Student: What is the target, and where does the binder sit?

Tutor: It is FlgN from Micrococcaceae. A 93-residue minibinder lies mainly along one of its helices, on a hydrophobic strip flanked by charged residues. Every structure and binding effect here, however believable, is computed rather than measured.

Student: The target sequence is: MGASDLSAALWQERRQLELLLFRLETQRLHVEAGNLQWLSFMAAEIETVLDRLRFEALARSVESAAVATEWGLPAQTTLIELIAAAPAGAWPGILGEHLDVLQGLLAQLAEAARVNEETLRTFQLDERPRPSGTAGLLDQLTTAGNLERAIAVVRRTSQPMLAQYLGGDQFSGGDQYPGGDQE

The starting binder, our first parent sequence, is: MNEEQRERYLRKLERAIEAGDPQLYLNVLDFIGDKIDPREIRELRAMFQEILDNLPSGPDDPELMRRIREFQRRLFRAIKRVILEEARAEARR

Predicted complex (target, then binder):
Amino acid sequence: MGASDLSAALWQERRQLELLLFRLETQRLHVEAGNLQWLSFMAAEIETVLDRLRFEALARSVESAAVATEWGLPAQTTLIELIAAAPAGAWPGILGEHLDVLQGLLAQLAEAARVNEETLRTFQLDERPRPSGTAGLLDQLTTAGNLERAIAVVRRTSQPMLAQYLGGDQFSGGDQYPGGDQE
Amino acid sequence: MNEEQRERYLRKLERAIEAGDPQLYLNVLDFIGDKIDPREIRELRAMFQEILDNLPSGPDDPELMRRIREFQRRLFRAIKRVILEEARAEARR
Repeated sequence: MGASDLSAALWQERRQLELLLFRLETQRLHVEAGNLQWLSFMAAEIETVLDRLRFEALARSVESAAVATEWGLPAQTTLIELIAAAPAGAWPGILGEHLDVLQGLLAQLAEAARVNEETLRTFQLDERPRPSGTAGLLDQLTTAGNLERAIAVVRRTSQPMLAQYLGGDQFSGGDQYPGGDQE
Repeated sequence: MNEEQRERYLRKLERAIEAGDPQLYLNVLDFIGDKIDPREIRELRAMFQEILDNLPSGPDDPELMRRIREFQRRLFRAIKRVILEEARAEARR
């Protein structure tokens, strides 16, 4: 099971991150083109990938804990630490490639999310007059609600737990855990 | 994922929870957090925080160990329920 199961889990997580990046790009292109009729659909598509990503992160953490235990390391060992402790052979290289690709994907996702939020907020702040009447008002309220949802969904594309697993900032104040604390 | 693969994964997940990795607990809570009753998730988070607050007692504290085992049992039951419900929903296609 071991390291091959971890590598398989990392491949699945990478695939979902790539899909997320594609869907963020698609959202941006439609919003920039003024195709606001797709806002609700694109928000739902991104939410589906985010839900799948939560499962893939859990699966990866289960496999990572198993590998760490097998190698005599704490269950919370990061990917960088696993690479450093890996037995001689293929695994340092395979895990190192996963690390490099995941770090690149995380950076690209952060930039895509930032750009998408900025683009969506530009439309949210646009108070250009619209056709009047009950139908026009309902369209305006629907679009405003869809923009607010889209922004909320884009803000959810951050993955700080993935960054920590890759070897991000360590927790200060001893062996603290962030659960249960405000903020 | 077929039934055999799911059963194998659930056993591995149960053992990982028993290993006591706080980061795994956070990942589980994140995965189930909007998929179970809001009262249940608040209770699970509170149990986890209580365990963290009492860690200085060390492994010789039988009450702490009892709380840890109860949290682990409840956490696994919750995630198992979510995984099985999602498998059932997927099968309806």

The first trial changes binder leucine 24 to tyrosine and aspartate 34 to alanine. What happens?

Tutor: Leu24 brushes target Leu58, Ser61 and Val62, while Asp34 forms a salt bridge with target Arg54. Computed binding goes down sharply, leaving no reliable pose. Crowding or the lost charge pair could be responsible.

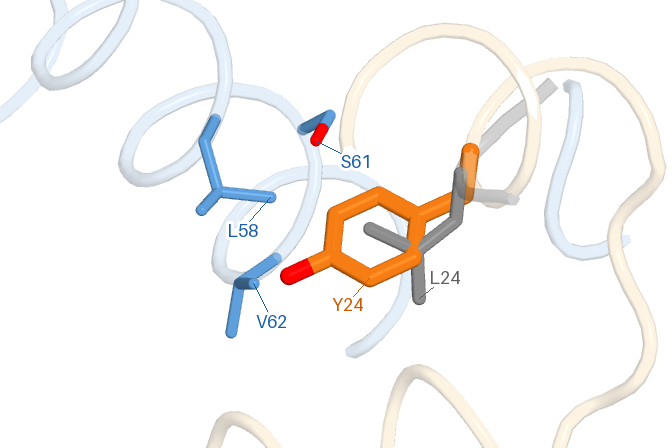
Leucine 24 to tyrosine, overlaid on the parent pose, with the old side chain gray, the new one orange and target Leu58, Ser61 and Val62 blue. In every panel, a dashed line is a polar contact in that particular model; some don't hold up in repeat predictions, and the text doesn't count them.

Student: What about lysine 12 to leucine?

Tutor: Lys12 makes salt bridges with target Asp5 and Glu63. Computed binding falls far below the parent's, and the binder's placement becomes uncertain. Leucine cannot pair with those acids, which probably explains the loss.

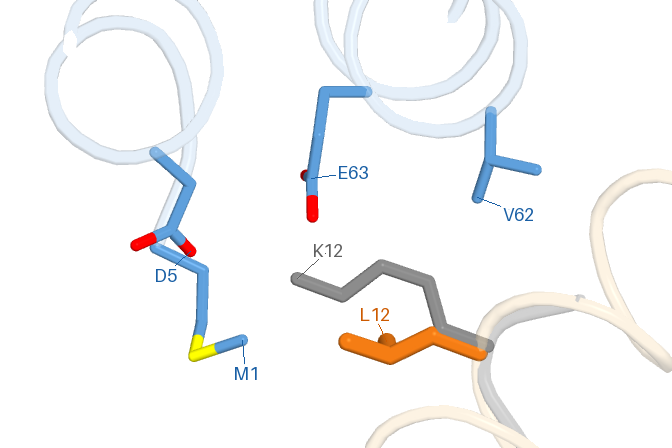
Lysine 12 to leucine on the parent pose, near target Asp5 and Glu63.

Student: And aspartate 30 to tyrosine?

Tutor: Asp30 has a backbone hydrogen bond with target Arg54. The swap sends computed binding steeply down, with no trustworthy pose. A large ring may fit poorly where a small acid sits beside arginine.

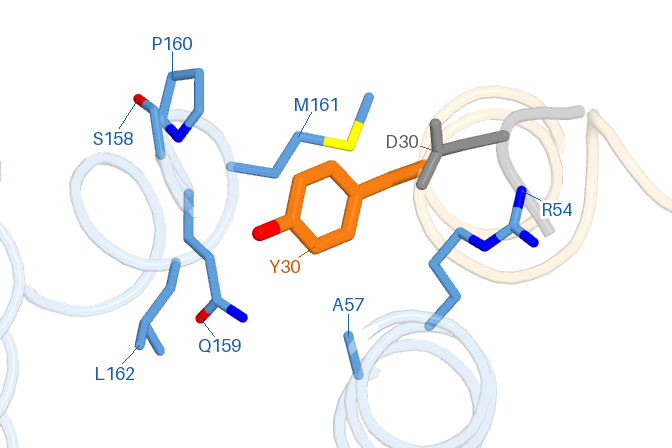
Aspartate 30 to tyrosine on the parent pose, near target Arg54, Ala57 and Met161.

Student: How does valine 28 to phenylalanine fare?

Tutor: Val28 only grazes target Leu58. Computed binding drops a long way, and no clear complex emerges. Light contact need not mean spare room for a ring.

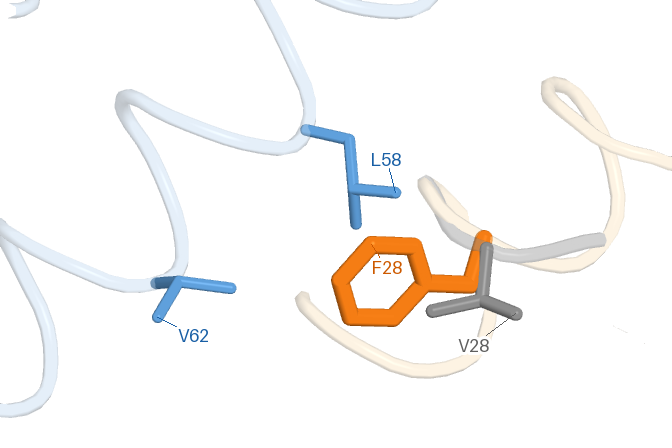
Valine 28 to phenylalanine on the parent pose, beside target Leu58 and Val62.

Student: What about lysine 12 to methionine with leucine 13 to asparagine?

Tutor: Lys12 pairs with the two target acids, and Leu13 rests against target Val62. Down goes computed binding, by a wide margin, with the pose unresolved. Losing either the charge or the hydrophobic contact might suffice.

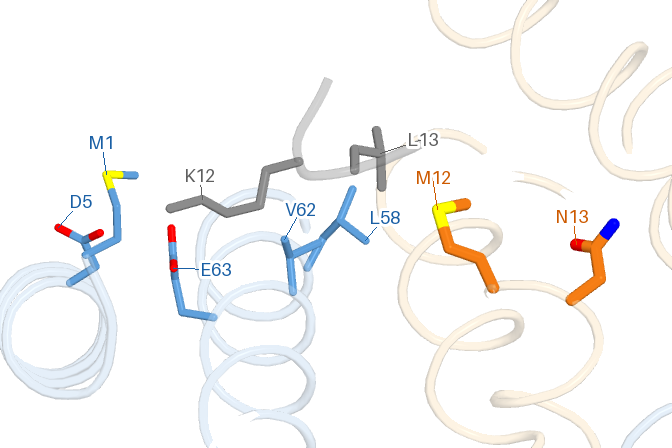
Lysine 12 to methionine and leucine 13 to asparagine on the parent pose, near target Asp5, Val62 and Glu63.

Student: And leucine 24 to proline?

Tutor: Leu24, in the binder's second helix, lightly meets target Leu58, Ser61 and Val62. Computed binding plunges, and there is no dependable pose. Proline lacks a backbone amide hydrogen and leucine's reach, so it may disturb the helix or leave a gap.

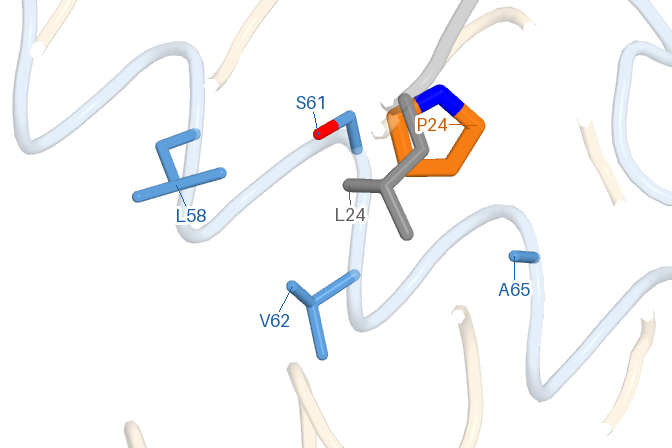
Leucine 24 to proline on the parent pose, facing target Leu58, Ser61 and Val62.

Student: What comes of lysine 12 to arginine with isoleucine 79 to leucine?

Tutor: Lys12 bridges target Asp5 and Glu63, and Ile79 leans on target Leu58. Computed binding goes far down, without a convincing pose. Both swaps preserve chemical character, so shape may matter at one or both positions, but the contacts don't settle it.

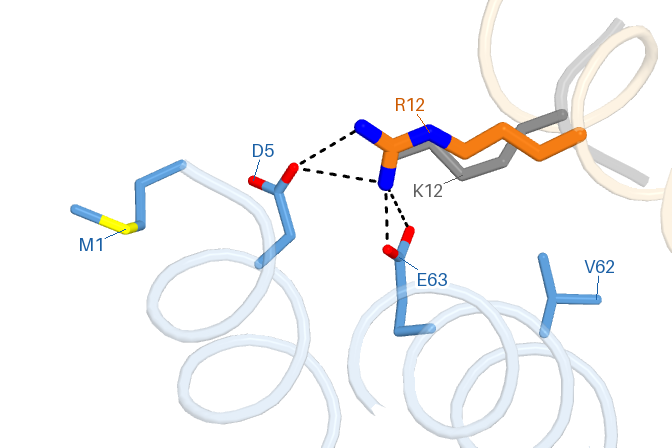
Lysine 12 to arginine, near target Asp5 and Glu63.

Student: What does leucine 24 to tyrosine do alone?

Tutor: It replaces the same light contact with target Leu58, Ser61 and Val62, while binder Asp34 stays. Computed binding again falls heavily, with no settled pose. Tyrosine is thus enough to do the damage, probably through bulk, and the effect of alanine at 34 remains unknown.

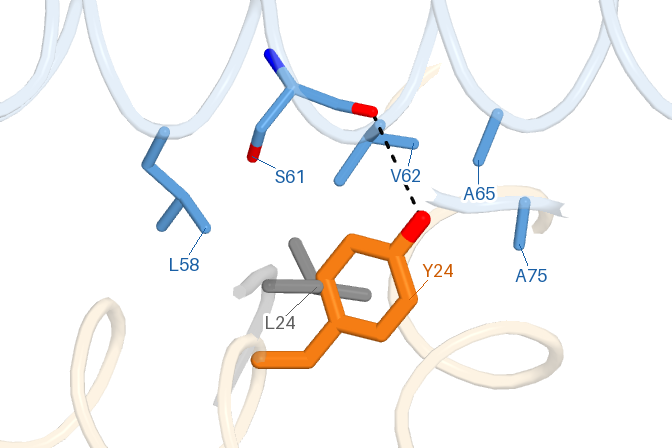
Leucine 24 to tyrosine, beside target Leu58, Ser61, Val62 and Ala65.

Student: How about aspartate 21 to tyrosine with phenylalanine 31 to aspartate?

Tutor: Asp21, in a loop, touches target Ala75 and Gln76, while Phe31 covers target Arg54, Phe55 and Leu58. There is a large drop in computed binding and no credible pose. A charge on that hydrophobic patch looks costly, though neither swap is tested alone.

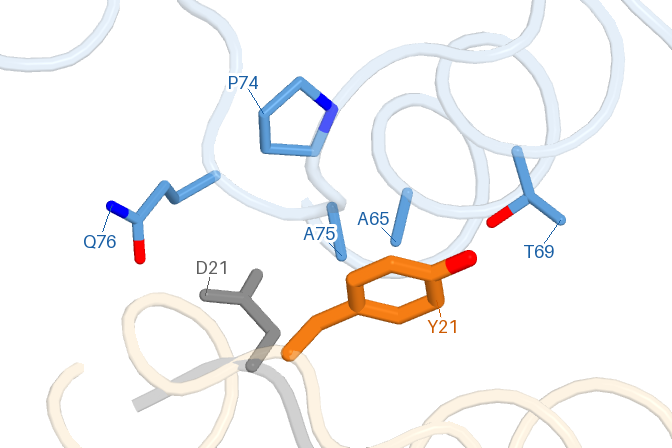
Aspartate 21 to tyrosine on the parent pose, near target Ala75 and Gln76.

Student: And tyrosine 9 to phenylalanine?

Tutor: Tyr9, in the first helix, lies against target Phe55, Ala59 and Val62. Computed binding goes up sharply, and this becomes the parent sequence. In a shifted pose, Phe9 contacts Ala59 and Val62, and binder Asp30 settles against target Arg54. Removing the hydroxyl probably spares the cost of burying a polar group on a greasy surface.

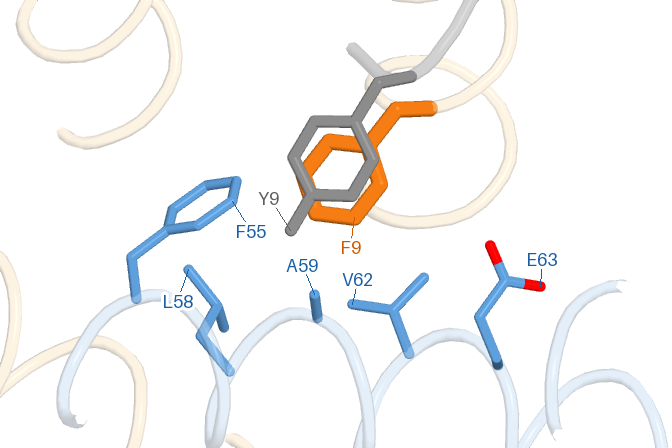
Tyrosine 9 to phenylalanine, with target Phe55, Ala59 and Val62.

Student: What about glutamine 23 to methionine with phenylalanine 31 to tryptophan?

Tutor: Gln23 skims target Met161 and Gln164, and Phe31 covers target Arg54, Phe55 and Leu58. Computed binding holds about level, so the parent sequence stays. Met23 finds no steady partner, and Trp31 keeps only Arg54 and Phe55. As the pose shifts, binder Asp30 gains a salt bridge to Arg54, while binder Asn27 loses its hydrogen bond to target Ser61. Such gains and losses may cancel.

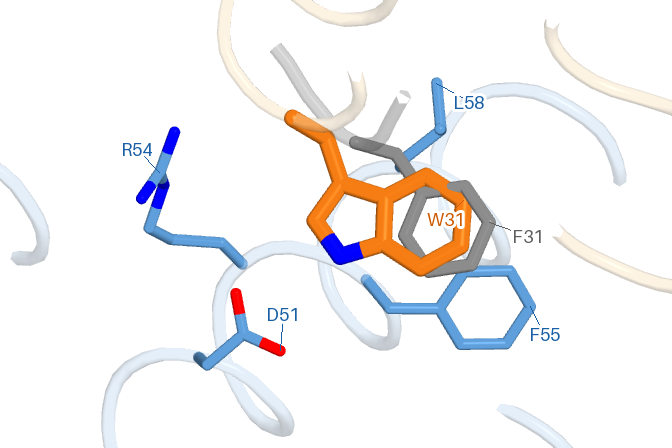
Phenylalanine 31 to tryptophan, with target Arg54, Phe55 and Leu58.

Student: And lysine 12 to isoleucine with asparagine 27 to phenylalanine?

Tutor: Lys12 holds its two salt bridges, while Asn27 hydrogen-bonds to target Ser61 and touches Met161. Computed binding sinks far below the parent's. The binder shifts, putting Ile12 on target Phe55, Ala59 and Val62, and Phe27 on target Ala57, Leu58 and Tyr165. Binder Phe9 loses Ala59 and Val62. The new packing apparently cannot repay that loss and the missing polar bonds.

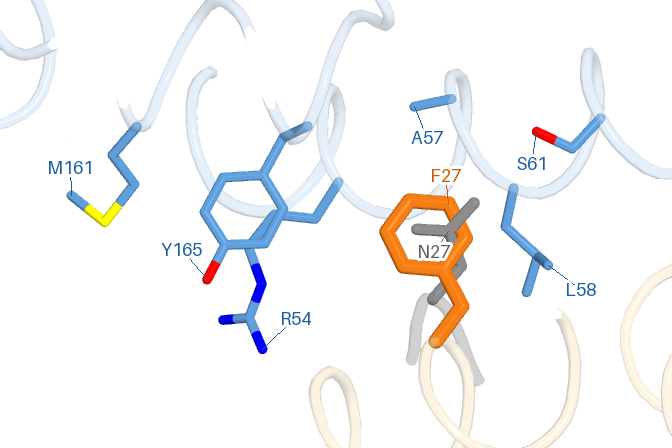
Asparagine 27 to phenylalanine, near target Ala57, Leu58, Ser61 and Tyr165.

Student: How does isoleucine 79 to glutamate fare?

Tutor: Ile79 reaches target Leu58 from the fourth helix. Computed binding goes down steeply, leaving the pose in doubt. A carboxylate is probably hard to bury against leucine.

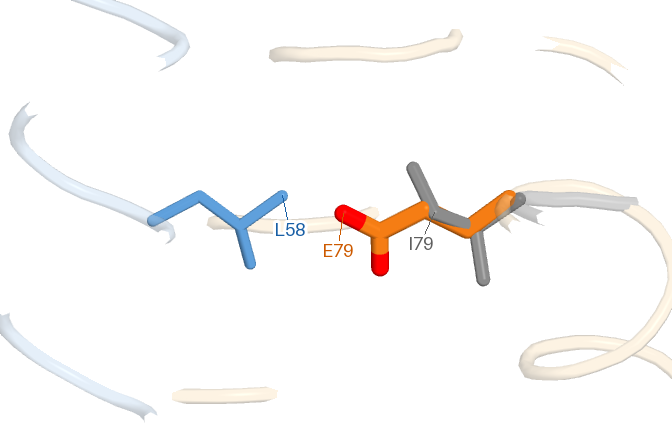
Isoleucine 79 to glutamate on the parent pose, beside target Leu58.

Student: What about phenylalanine 9 to aspartate with isoleucine 79 to leucine?

Tutor: Phe9 sits on target Ala59 and Val62, and Ile79 on target Leu58. The pair takes computed binding far down, with no reliable placement. Aspartate seems ill suited to that nonpolar patch, but Leu79 appears in another large loss and may contribute.

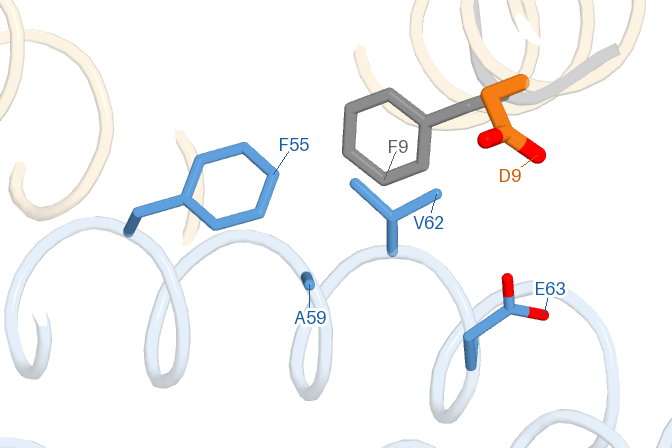
Phenylalanine 9 to aspartate on the parent pose, near target Ala59 and Val62.

Student: And alanine 19 to tyrosine?

Tutor: Ala19 just reaches target Ala75. Computed binding goes down. Tyr19 merely brushes target Thr69 and Ala75, binder Asp21 loses Ala75, and binder Glu86 comes near target Asp51, a like charge. The ring seems to add little while disturbing other contacts.

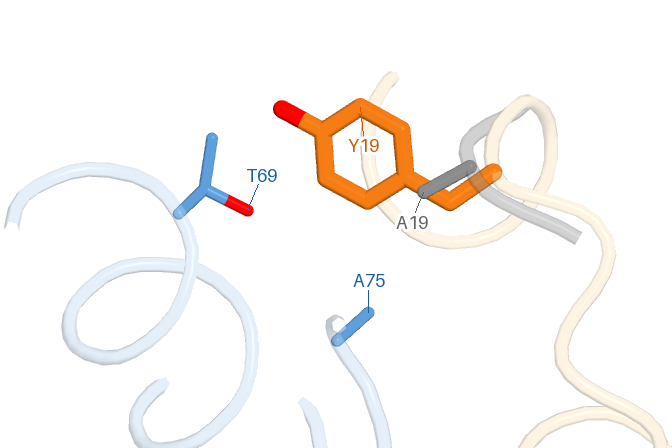
Alanine 19 to tyrosine, near target Thr69 and Ala75.

Student: What comes of leucine 26 to glutamine with valine 28 to alanine?

Tutor: Leu26 rests on target Met161, and Val28 grazes target Leu58. Computed binding goes up, and both swaps enter the parent sequence. Ala28 still grazes Leu58, but the pose shifts: binder Pro22, Gln23 and Gln26 gather on target Phe171, and Gln23 also meets target Gln164. This patch may outweigh the lost contacts, including those with Met161, though neither swap can be credited alone.

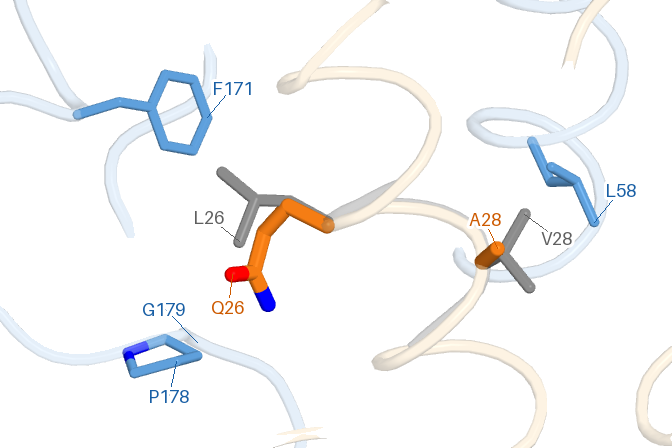
Leucine 26 to glutamine and valine 28 to alanine, with the old binder overlaid on the new pose, near target Leu58 and Phe171.

Student: Which design is best overall?

Tutor: The one carrying Phe9, Gln26 and Ala28, whose computed binding is far above the start's, with a confidently predicted interface. Its sequence is: MNEEQRERFLRKLERAIEAGDPQLYQNALDFIGDKIDPREIRELRAMFQEILDNLPSGPDDPELMRRIREFQRRLFRAIKRVILEEARAEARR

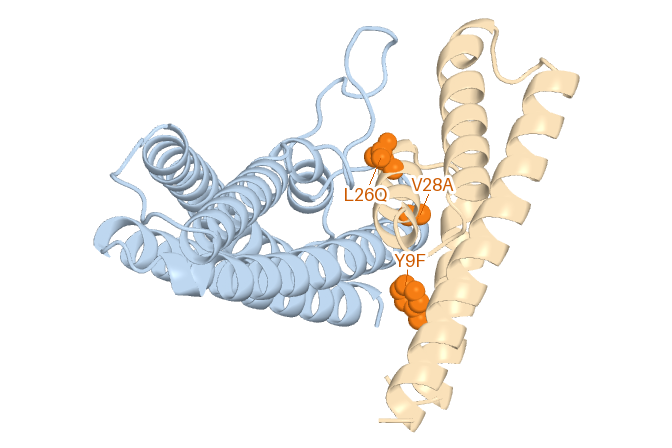
The final complex, with the target pale blue, the binder pale orange and the changed side chains as orange spheres.

Student: So what does this target want from a binder?

Tutor: The predictions favor close-fitting hydrophobic side chains over target Phe55, Leu58, Ala59 and Val62: phenylalanine rather than tyrosine at binder position 9, leucines at 13 and 24, and an aromatic ring at 31. They also favor keeping Ile79 and a small residue at 28.

Around that strip, the favored design pairs binder Lys12 with target Asp5 and Glu63, binder Asp34 with target Arg54, and binder Lys35 with target Asp51, although only Lys12 is tested alone. Binder Asn27 supplies hydrogen bonds, and Pro22, Gln23 and Gln26 help enclose target Phe171.

The predictions argue against removing the charge at 12, placing acids on the hydrophobic strip, putting proline at 24, or adding large rings at 19, 24, 28 or 30.